Engineer: Which surface of the target does this nanobody cover? The target is a DUF3293 domain-containing protein from Deinococcus.

Target sequence: MAFRAAVYGPPGWRFTLEPVRHGRPPWAPGGEAWAIVTAWNPAGQPQAEAENRAASAELDRALRALGRPARPVVNGSAPWEEEARLISGLDLTGAAALGRRFRQRAVLWGRGGRVALVWLEGGIVRTERSWVRRSGTPD

Starting nanobody: EVQLVESGGGLVQPGRSLTLSCAASGFTVSRYGVGWYRQAPGKQRELVAAIIGGKIYYADSVKGRFTISRDNAKNSIYLQMNSLRPEDTALYYCAAAMGNLGLKLYWGQGTQVTVSS

Backbone model:
């Protein structure tokens, strides 16, 4: 079995998850909490574009109801890209709840440059802690 | 748990055909994105073909020559390679995408395809 690291984030500031500190992303310069949540392809199973579009619209409605600022971002790289939302001010519990609502296997949750891949399968939330690193940055 | 086992590689002459097979276990090939990657010596691993959500993708270098397919009853993925060229020489990997966020591609050990006179 082999794997390939994913890339995340908005256009112009794509990032990977790394084991060493690399500073803070521009949306959390003061160490602010943030999350990345997708509604696409529940359970990791690809679905039609129309279904994914409807799922994203539902996520947008949920975020508006929570009063949380969010912006569109992309998880992964072609052809494996998924639309997602970068959400300001959401705590870990809120991020996990959104991920479960949209039947996602995981969400990203962070504070400043610290980030966790938060696995939502089973009854126990499991986190894999890392640091953001801007893609394409030398060394 | 998730396992992908590639087979069908070999030494063939330019212009000939070869079919690669991939036996999958631990997941159902019809429910996930699946594909083929290849890696030539000294080069980065590159996408060759993929099936995602009922859509099929091909690298420009193989369009019209290669065909990806799957057999749901056998839980297997295939790559039909026609009109092979020396530039197709590479280690070929079957791949599966098993996640949304934190997307990871799973692939096996690969099967070698060598196209030479």
């Amino acid at each position: 079995m082999a794997f390939r690291a994913a890339v995340y984030g908005p256009p112009g500031w794509r990032f990977t998850l790394e084991p060493v500190r690399h500073g803070r992303p521009p949306w959390a310069p003061g160490g602010e909490a943030w999350a990345i949540v997708t509604a696409w392809n529940p359970a990791g199973q690809p679905q039609a574009e129309a279904e994914n579009r409807a799922a994203s619209a539902e996520l947008d409605r949920a975020l508006r109801a929570l009063g949380r600022p969010a912006r569109p971002v992309v998880n992964g790289s072609a052809p494996w890209e998924e639309e997602a939302r970068l959400i300001s001010g959401l705590d870990l519990t809120g991020a996990a709840a959104l991920g479960r609502r949209f039947r996602q296997r995981a969400v990203l949750w962070g504070r400043g440059g610290r980030v966790a891949l938060v696995w939502l399968e089973g009854g126990i939330v499991r986190t894999e802690r890392s640091w953001v690193r801007r893609s394409g940055t030398p060394d | 748990e998730v396992q992908l086992v590639e087979s069908g590689g070999g030494l063939v002459q330019p212009g000939r055909s070869l079919t690669l097979s991939c036996a999958a276990s631990g997941f159902t090939v019809s429910r996930y994105g699946v594909g083929w990657y290849r890696q030539a010596p000294g080069k980065q691993r590159e996408l060759v073909a993929a099936i995602i959500g009922g859509k099929i993708y091909y690298a420009d270098s193989v369009k019209g020559r290669f065909t990806i397919s799957r057999d749901n009853a056998k839980n297997s993925i295939y790559l039909q390679m026609n009109s092979l060229r020396p530039e197709d020489t590479a280690l070929y990997y079957c791949a599966a995408a098993m996640g949304n966020l934190g997307l990871k591609l799973y692939w096996g050990q690969g099967t070698q395809v060598t196209v030479s006179s």

Analyst: It covers the target's loops around Gly44 to Pro46 and Pro79 to Trp80, plus a hydrophobic patch including Tyr8, Val107 and Leu108. Numbering is sequential along each chain, with no antibody scheme. Every structure and outcome here is a computed prediction, not a measurement.

Engineer: Does the A97K design lose affinity for the target?

Analyst: No, it gains predicted affinity and becomes the incumbent. In CDR3, Ala97 rests against target Trp80. Lysine keeps that contact and adds a hydrogen bond to the tryptophan's backbone, probably thanks to its reach and amino group.

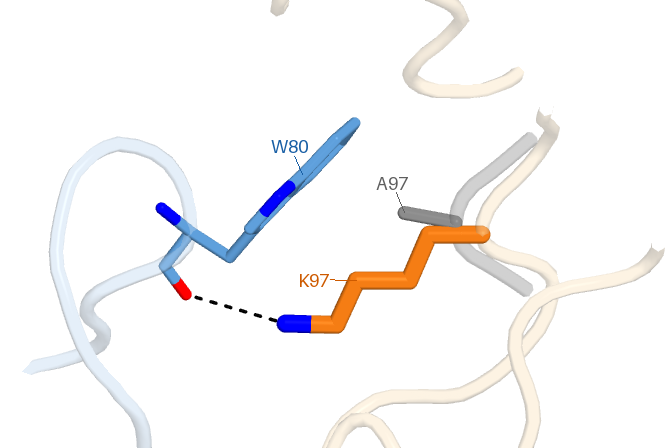
A97K beside target Trp80, with the old side chain gray, the new one orange and target residues blue. In every panel, a dashed line is a polar contact in that particular model; only those that persist from model to model count as bonds in the text.

Engineer: Tell me if G33D+L101I compromises binding.

Analyst: Yes, predicted binding is severely compromised. In the incumbent, CDR1's Gly33 grazes target Pro46 and Trp80, while CDR3's Leu101 occupies the hydrophobic patch. The mutant cannot be placed reliably. Aspartate may fit poorly beside those rings, but either mutation could be responsible.

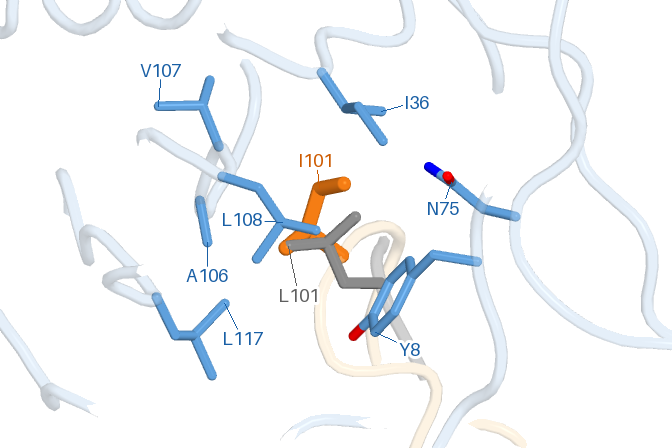
L101I with target Tyr8, Val107, Leu108 and Leu117.

Engineer: Does R31G+L103F improve complementarity at the interface?

Analyst: No, modelled binding worsens. CDR1's Arg31 lies against target Gln45, which glycine hardly reaches. In CDR3, Phe103 trades leucine's contacts with target Leu117 and Trp119 for Ala6. Binder Tyr32 also loses packing, and the two mutations' effects cannot be separated.

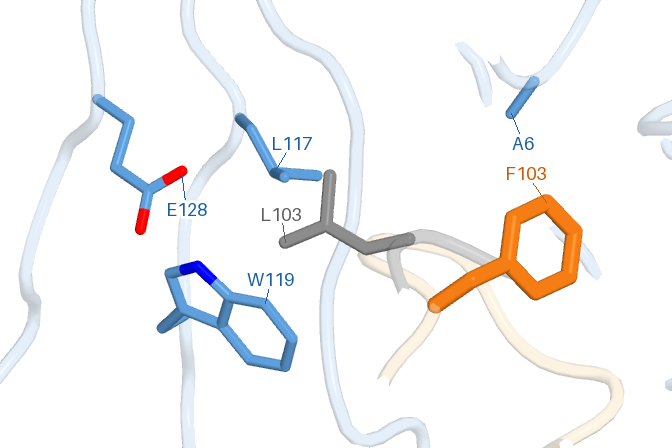
L103F with target Ala6, Leu117, Trp119 and Glu128.

Engineer: Is Y57W+L101E better, worse, or the same as the incumbent?

Analyst: Far worse in the prediction, with no dependable binding arrangement. In the incumbent, CDR2's Tyr57 touches target Pro79. Putting a charge where binder Leu101 meets the hydrophobic patch is a plausible cause, although the bulkier tryptophan may contribute.

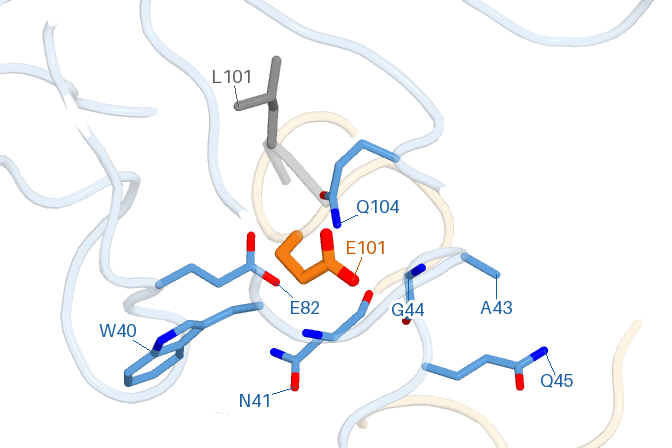
L101E, laid onto the earlier design's pose, with target Trp40, Asn41, Glu82 and Gln104.

Engineer: Is binding preserved, improved, or reduced following R31W?

Analyst: Reduced, as modelled. Tryptophan touches target Gln45 as arginine does. The cost may be indirect: binder Asn100 loses hydrogen bonds to the backbone of target Trp40 and Asn41, and binder Leu103 leaves target Trp119.

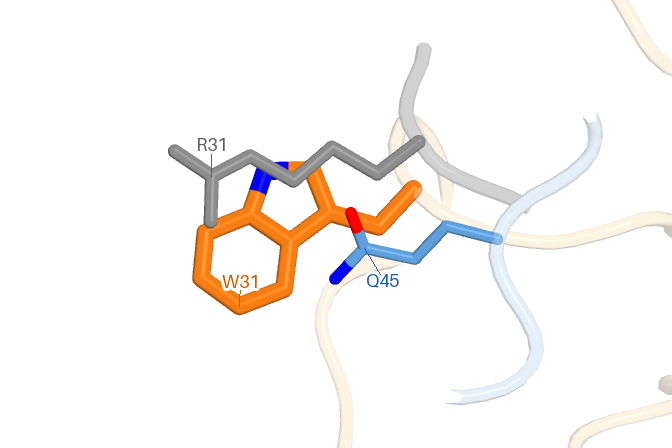
R31W beside target Gln45.

Engineer: Tell me whether R31N+Y32F affects how the nanobody binds.

Analyst: It seems to: predicted binding weakens. Binder Asn31 still touches target Gln45, but Phe32 lacks tyrosine's hydrogen bond to it and only skims that loop. Binder Lys97 also loses its hydrogen bond. The missing hydroxyl may matter, though this pair does not isolate it.

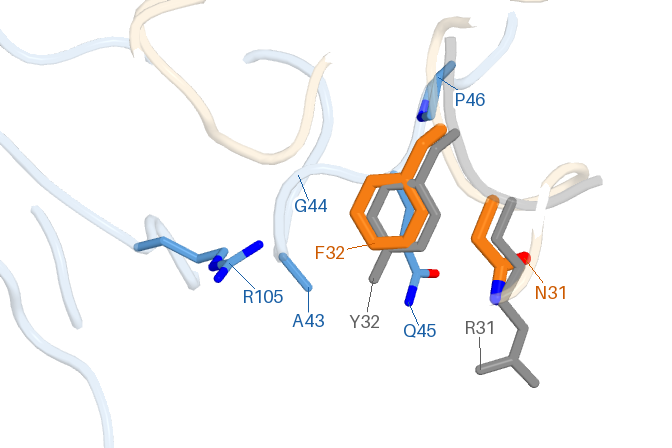
R31N+Y32F with target Gly44, Gln45, Pro46 and Arg105.

Engineer: Does the Y32I+K97A design lose affinity?

Analyst: Yes, predicted affinity is lost. Binder Ile32 gives up tyrosine's packing and hydrogen bond at target Gln45. Binder Ala97 still touches target Trp80, but its methyl group cannot bond to the backbone there. Either loss could contribute.

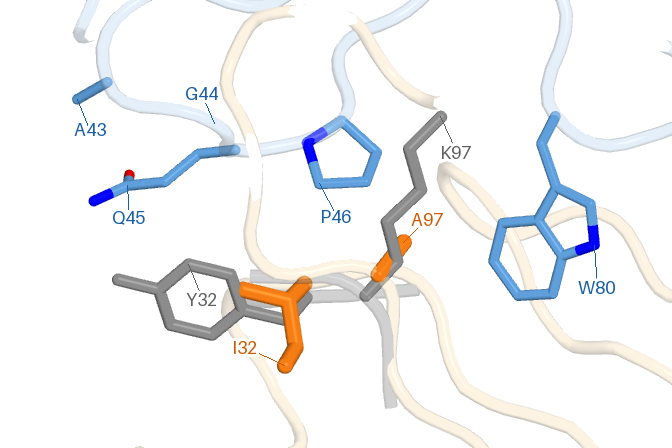
Y32I+K97A with target Gly44, Gln45, Pro46 and Trp80.

Engineer: Tell me if K97L compromises binding.

Analyst: Yes, computed binding is compromised. Leucine keeps the contact with target Trp80 but loses the backbone hydrogen bond. With alanine and leucine both trailing lysine, nonpolar contact alone seems to offer less here.

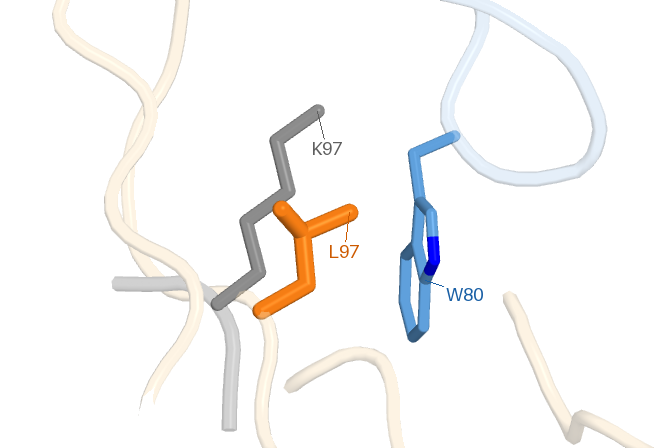
K97L beside target Trp80.

Engineer: Does I52G+G53V improve complementarity?

Analyst: No, predicted binding worsens sharply, and the nanobody's placement becomes uncertain. In the incumbent's CDR2, Ile52 spans target Pro46, Pro79 and Trp80, while Gly53 brushes Pro46. Removing the isoleucine may leave a gap, and adding valine may crowd the loop.

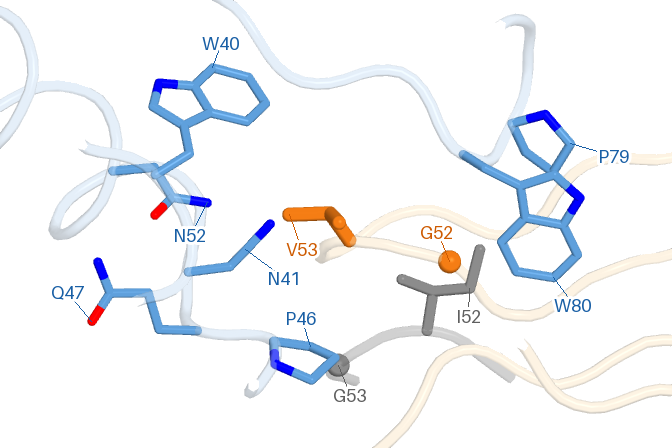
I52G+G53V with target Pro46, Gln47, Pro79 and Trp80.

Engineer: Is I52V better, worse, or the same as the incumbent?

Analyst: Worse, by prediction. Valine, one carbon smaller, retains target Pro46 and Trp80 but misses Pro79. Binder Lys97 also loses its hydrogen bond, suggesting a looser fit around that target loop.

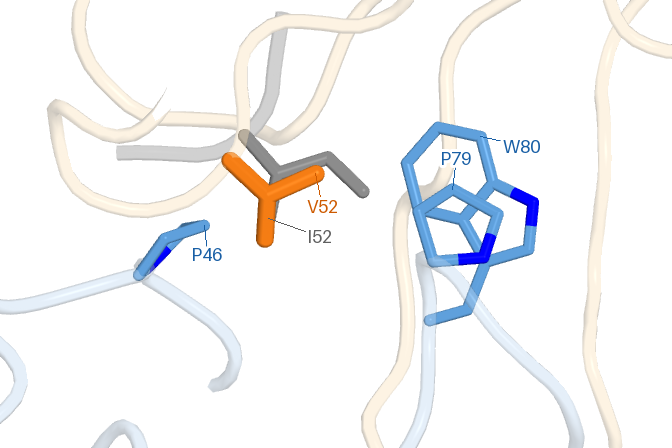
I52V with target Pro46, Pro79 and Trp80.

Engineer: Is binding preserved, improved, or reduced following L105M?

Analyst: Improved in the prediction, so the incumbent now carries A97K+L105M. Both side chains at this CDR3 position lie against target Trp80. Flexible methionine may follow the ring more closely, but the contacts do not clearly explain the gain.

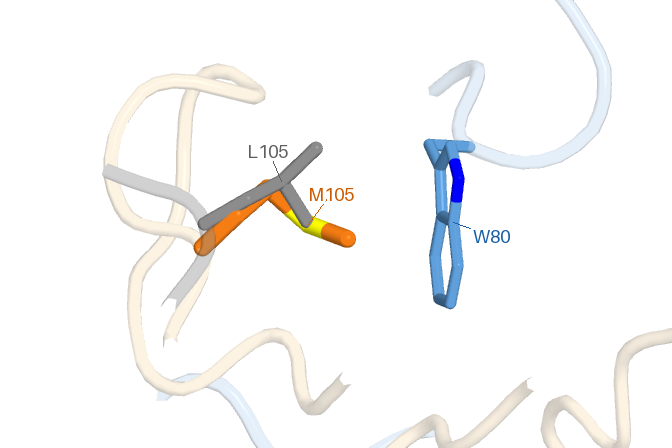
L105M beside target Trp80.

Engineer: Tell me whether G53A+M98R affects binding.

Analyst: It seems to: modelled binding weakens greatly. CDR3's Met98 has a backbone hydrogen bond to target Arg105. Arginine instead bonds to the backbone of target Ala43 and brings its positive charge near Arg105. Binder Ala53 presses against target Pro46 and Gln47, and binder Tyr32 loses its hold. Repulsion is plausible, but the alanine may share the blame.

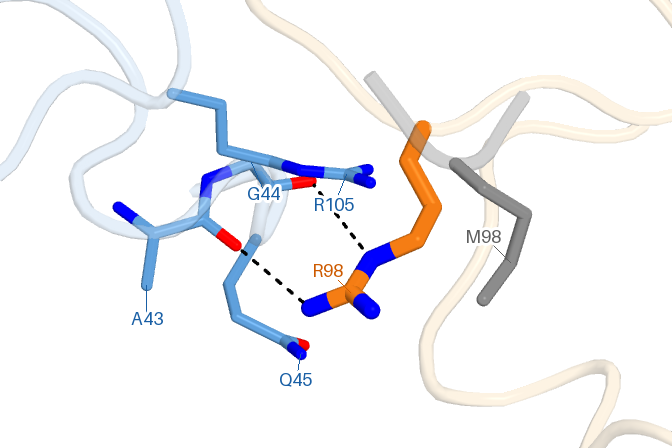
M98R with target Ala43, Gly44, Gln45 and Arg105.

Engineer: Does the G99M+L101I design lose affinity?

Analyst: No, it gains predicted affinity, and both mutations join the incumbent. CDR3's Gly99 makes almost no contact, whereas methionine nestles among target Asn41, Gly44, Pro46, Trp80 and Glu82, bonding backbone to backbone with Gly44. Binder Ile101 stays on the hydrophobic patch, though binder Tyr32 loses its contacts.

Filling the space between the target loops probably helps, but neither mutation is isolated. Since isoleucine is accommodated here, G33D becomes the likelier culprit in the earlier pair.

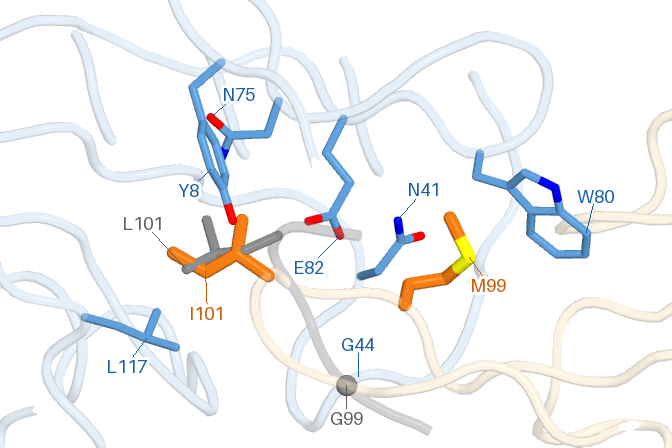
G99M+L101I with target Tyr8, Asn41, Gly44, Trp80 and Glu82.

Engineer: Tell me if M105F compromises binding.

Analyst: No, predicted binding is intact and about level, so the incumbent keeps Met105. Both side chains touch target Phe3 and Trp80, suggesting that this aromatic surface accepts either large hydrophobic group.

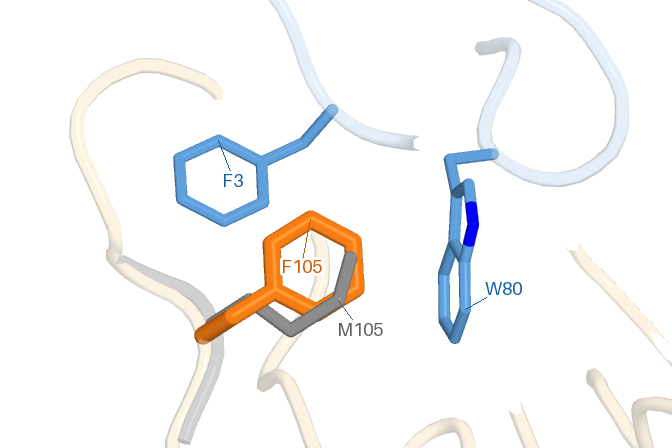
M105F with target Phe3 and Trp80.

Engineer: Does N100G+L103G improve complementarity?

Analyst: Computed binding improves, and both mutations enter the incumbent. Yet binder position 100 gives up hydrogen bonds to target Trp40, Asn41, Gly44, Gln104 and Arg105, keeping only its backbone bond to Glu82. Binder position 103 lets go of target Arg105 and Trp119.

Elsewhere, binder Ala50 gains target Trp80, and binder Ile101 exchanges target Asn75 and Leu117 for Ile36. Glycines might let CDR3 settle with less strain, but the contacts alone do not account for the result.

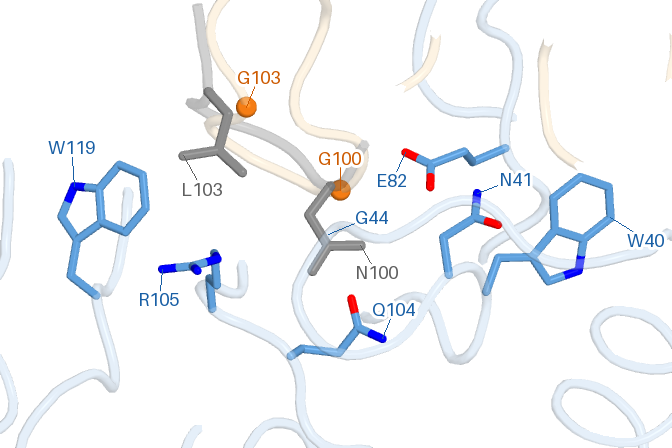
N100G+L103G with target Asn41, Glu82, Gln104, Arg105 and Trp119.

Engineer: On this incumbent, is I52V better, worse, or the same?

Analyst: About the same, as predicted, and Ile52 stays. Valine again misses target Pro79, but now binder Ala50 picks up that contact and binder Tyr37 settles against target Trp80. Those neighbors may compensate for a mutation that is costly in the earlier background.

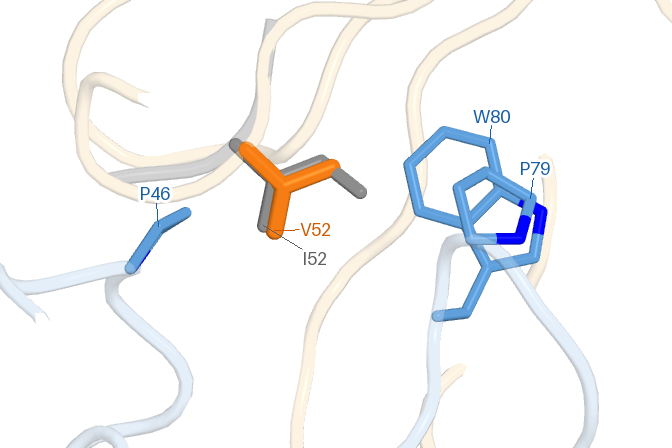
I52V with target Pro46, Pro79 and Trp80.

Engineer: Is binding preserved, improved, or reduced following M98Q?

Analyst: Preserved, as modelled, and the incumbent keeps Met98. Methionine lies against target Gly44 and Arg105, while glutamine drops the former and adds a hydrogen bond to the latter. It looks like an even trade between uncharged side chains.

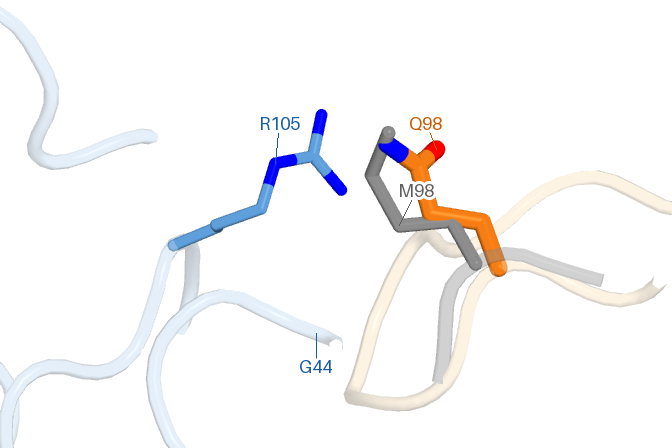
M98Q with target Gly44 and Arg105.

Engineer: Which design is best overall?

Analyst: The one carrying A97K+G99M+N100G+L101I+L103G+L105M, all in CDR3. It is predicted to bind far better than the start, with a confidently modelled interface.

Final sequence: EVQLVESGGGLVQPGRSLTLSCAASGFTVSRYGVGWYRQAPGKQRELVAAIIGGKIYYADSVKGRFTISRDNAKNSIYLQMNSLRPEDTALYYCAAKMMGIGGKMYWGQGTQVTVSS

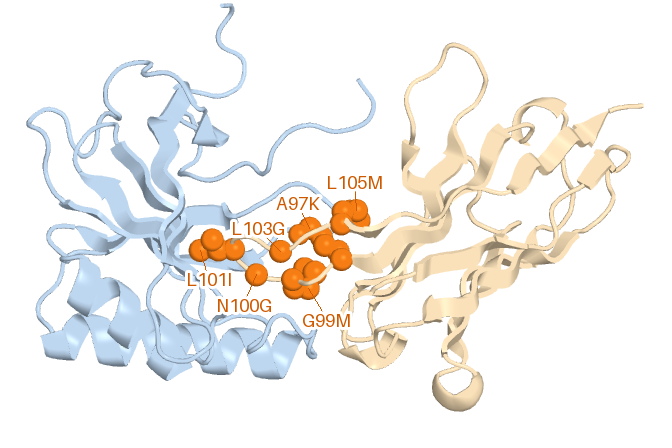
The whole final complex, with the target pale blue, the binder pale orange and side chains that differ from the start as orange spheres.

Engineer: What does this target want from a binder?

Analyst: The predictions favor surrounding target Pro79 and Trp80, here with binder Tyr37, Leu47, Ala50, Ile52, Tyr57, Lys97 and Met105. On the binder, position 105 suits methionine or phenylalanine, and isoleucine is the safer choice at 52. Lysine is favored at 97, although its hydrogen bond is absent from the final model.

They also favor binder Met99 between the target loops together with a branched hydrophobic residue at 101 on the patch, paired glycines at 100 and 103, and an uncharged residue at 98 beside target Arg105.

They disfavor tryptophan at binder position 31. The steepest predicted losses come with a charge at 33, 98 or 101, glycine at 52, or a side chain at 53, though each of those warnings rests on paired mutations.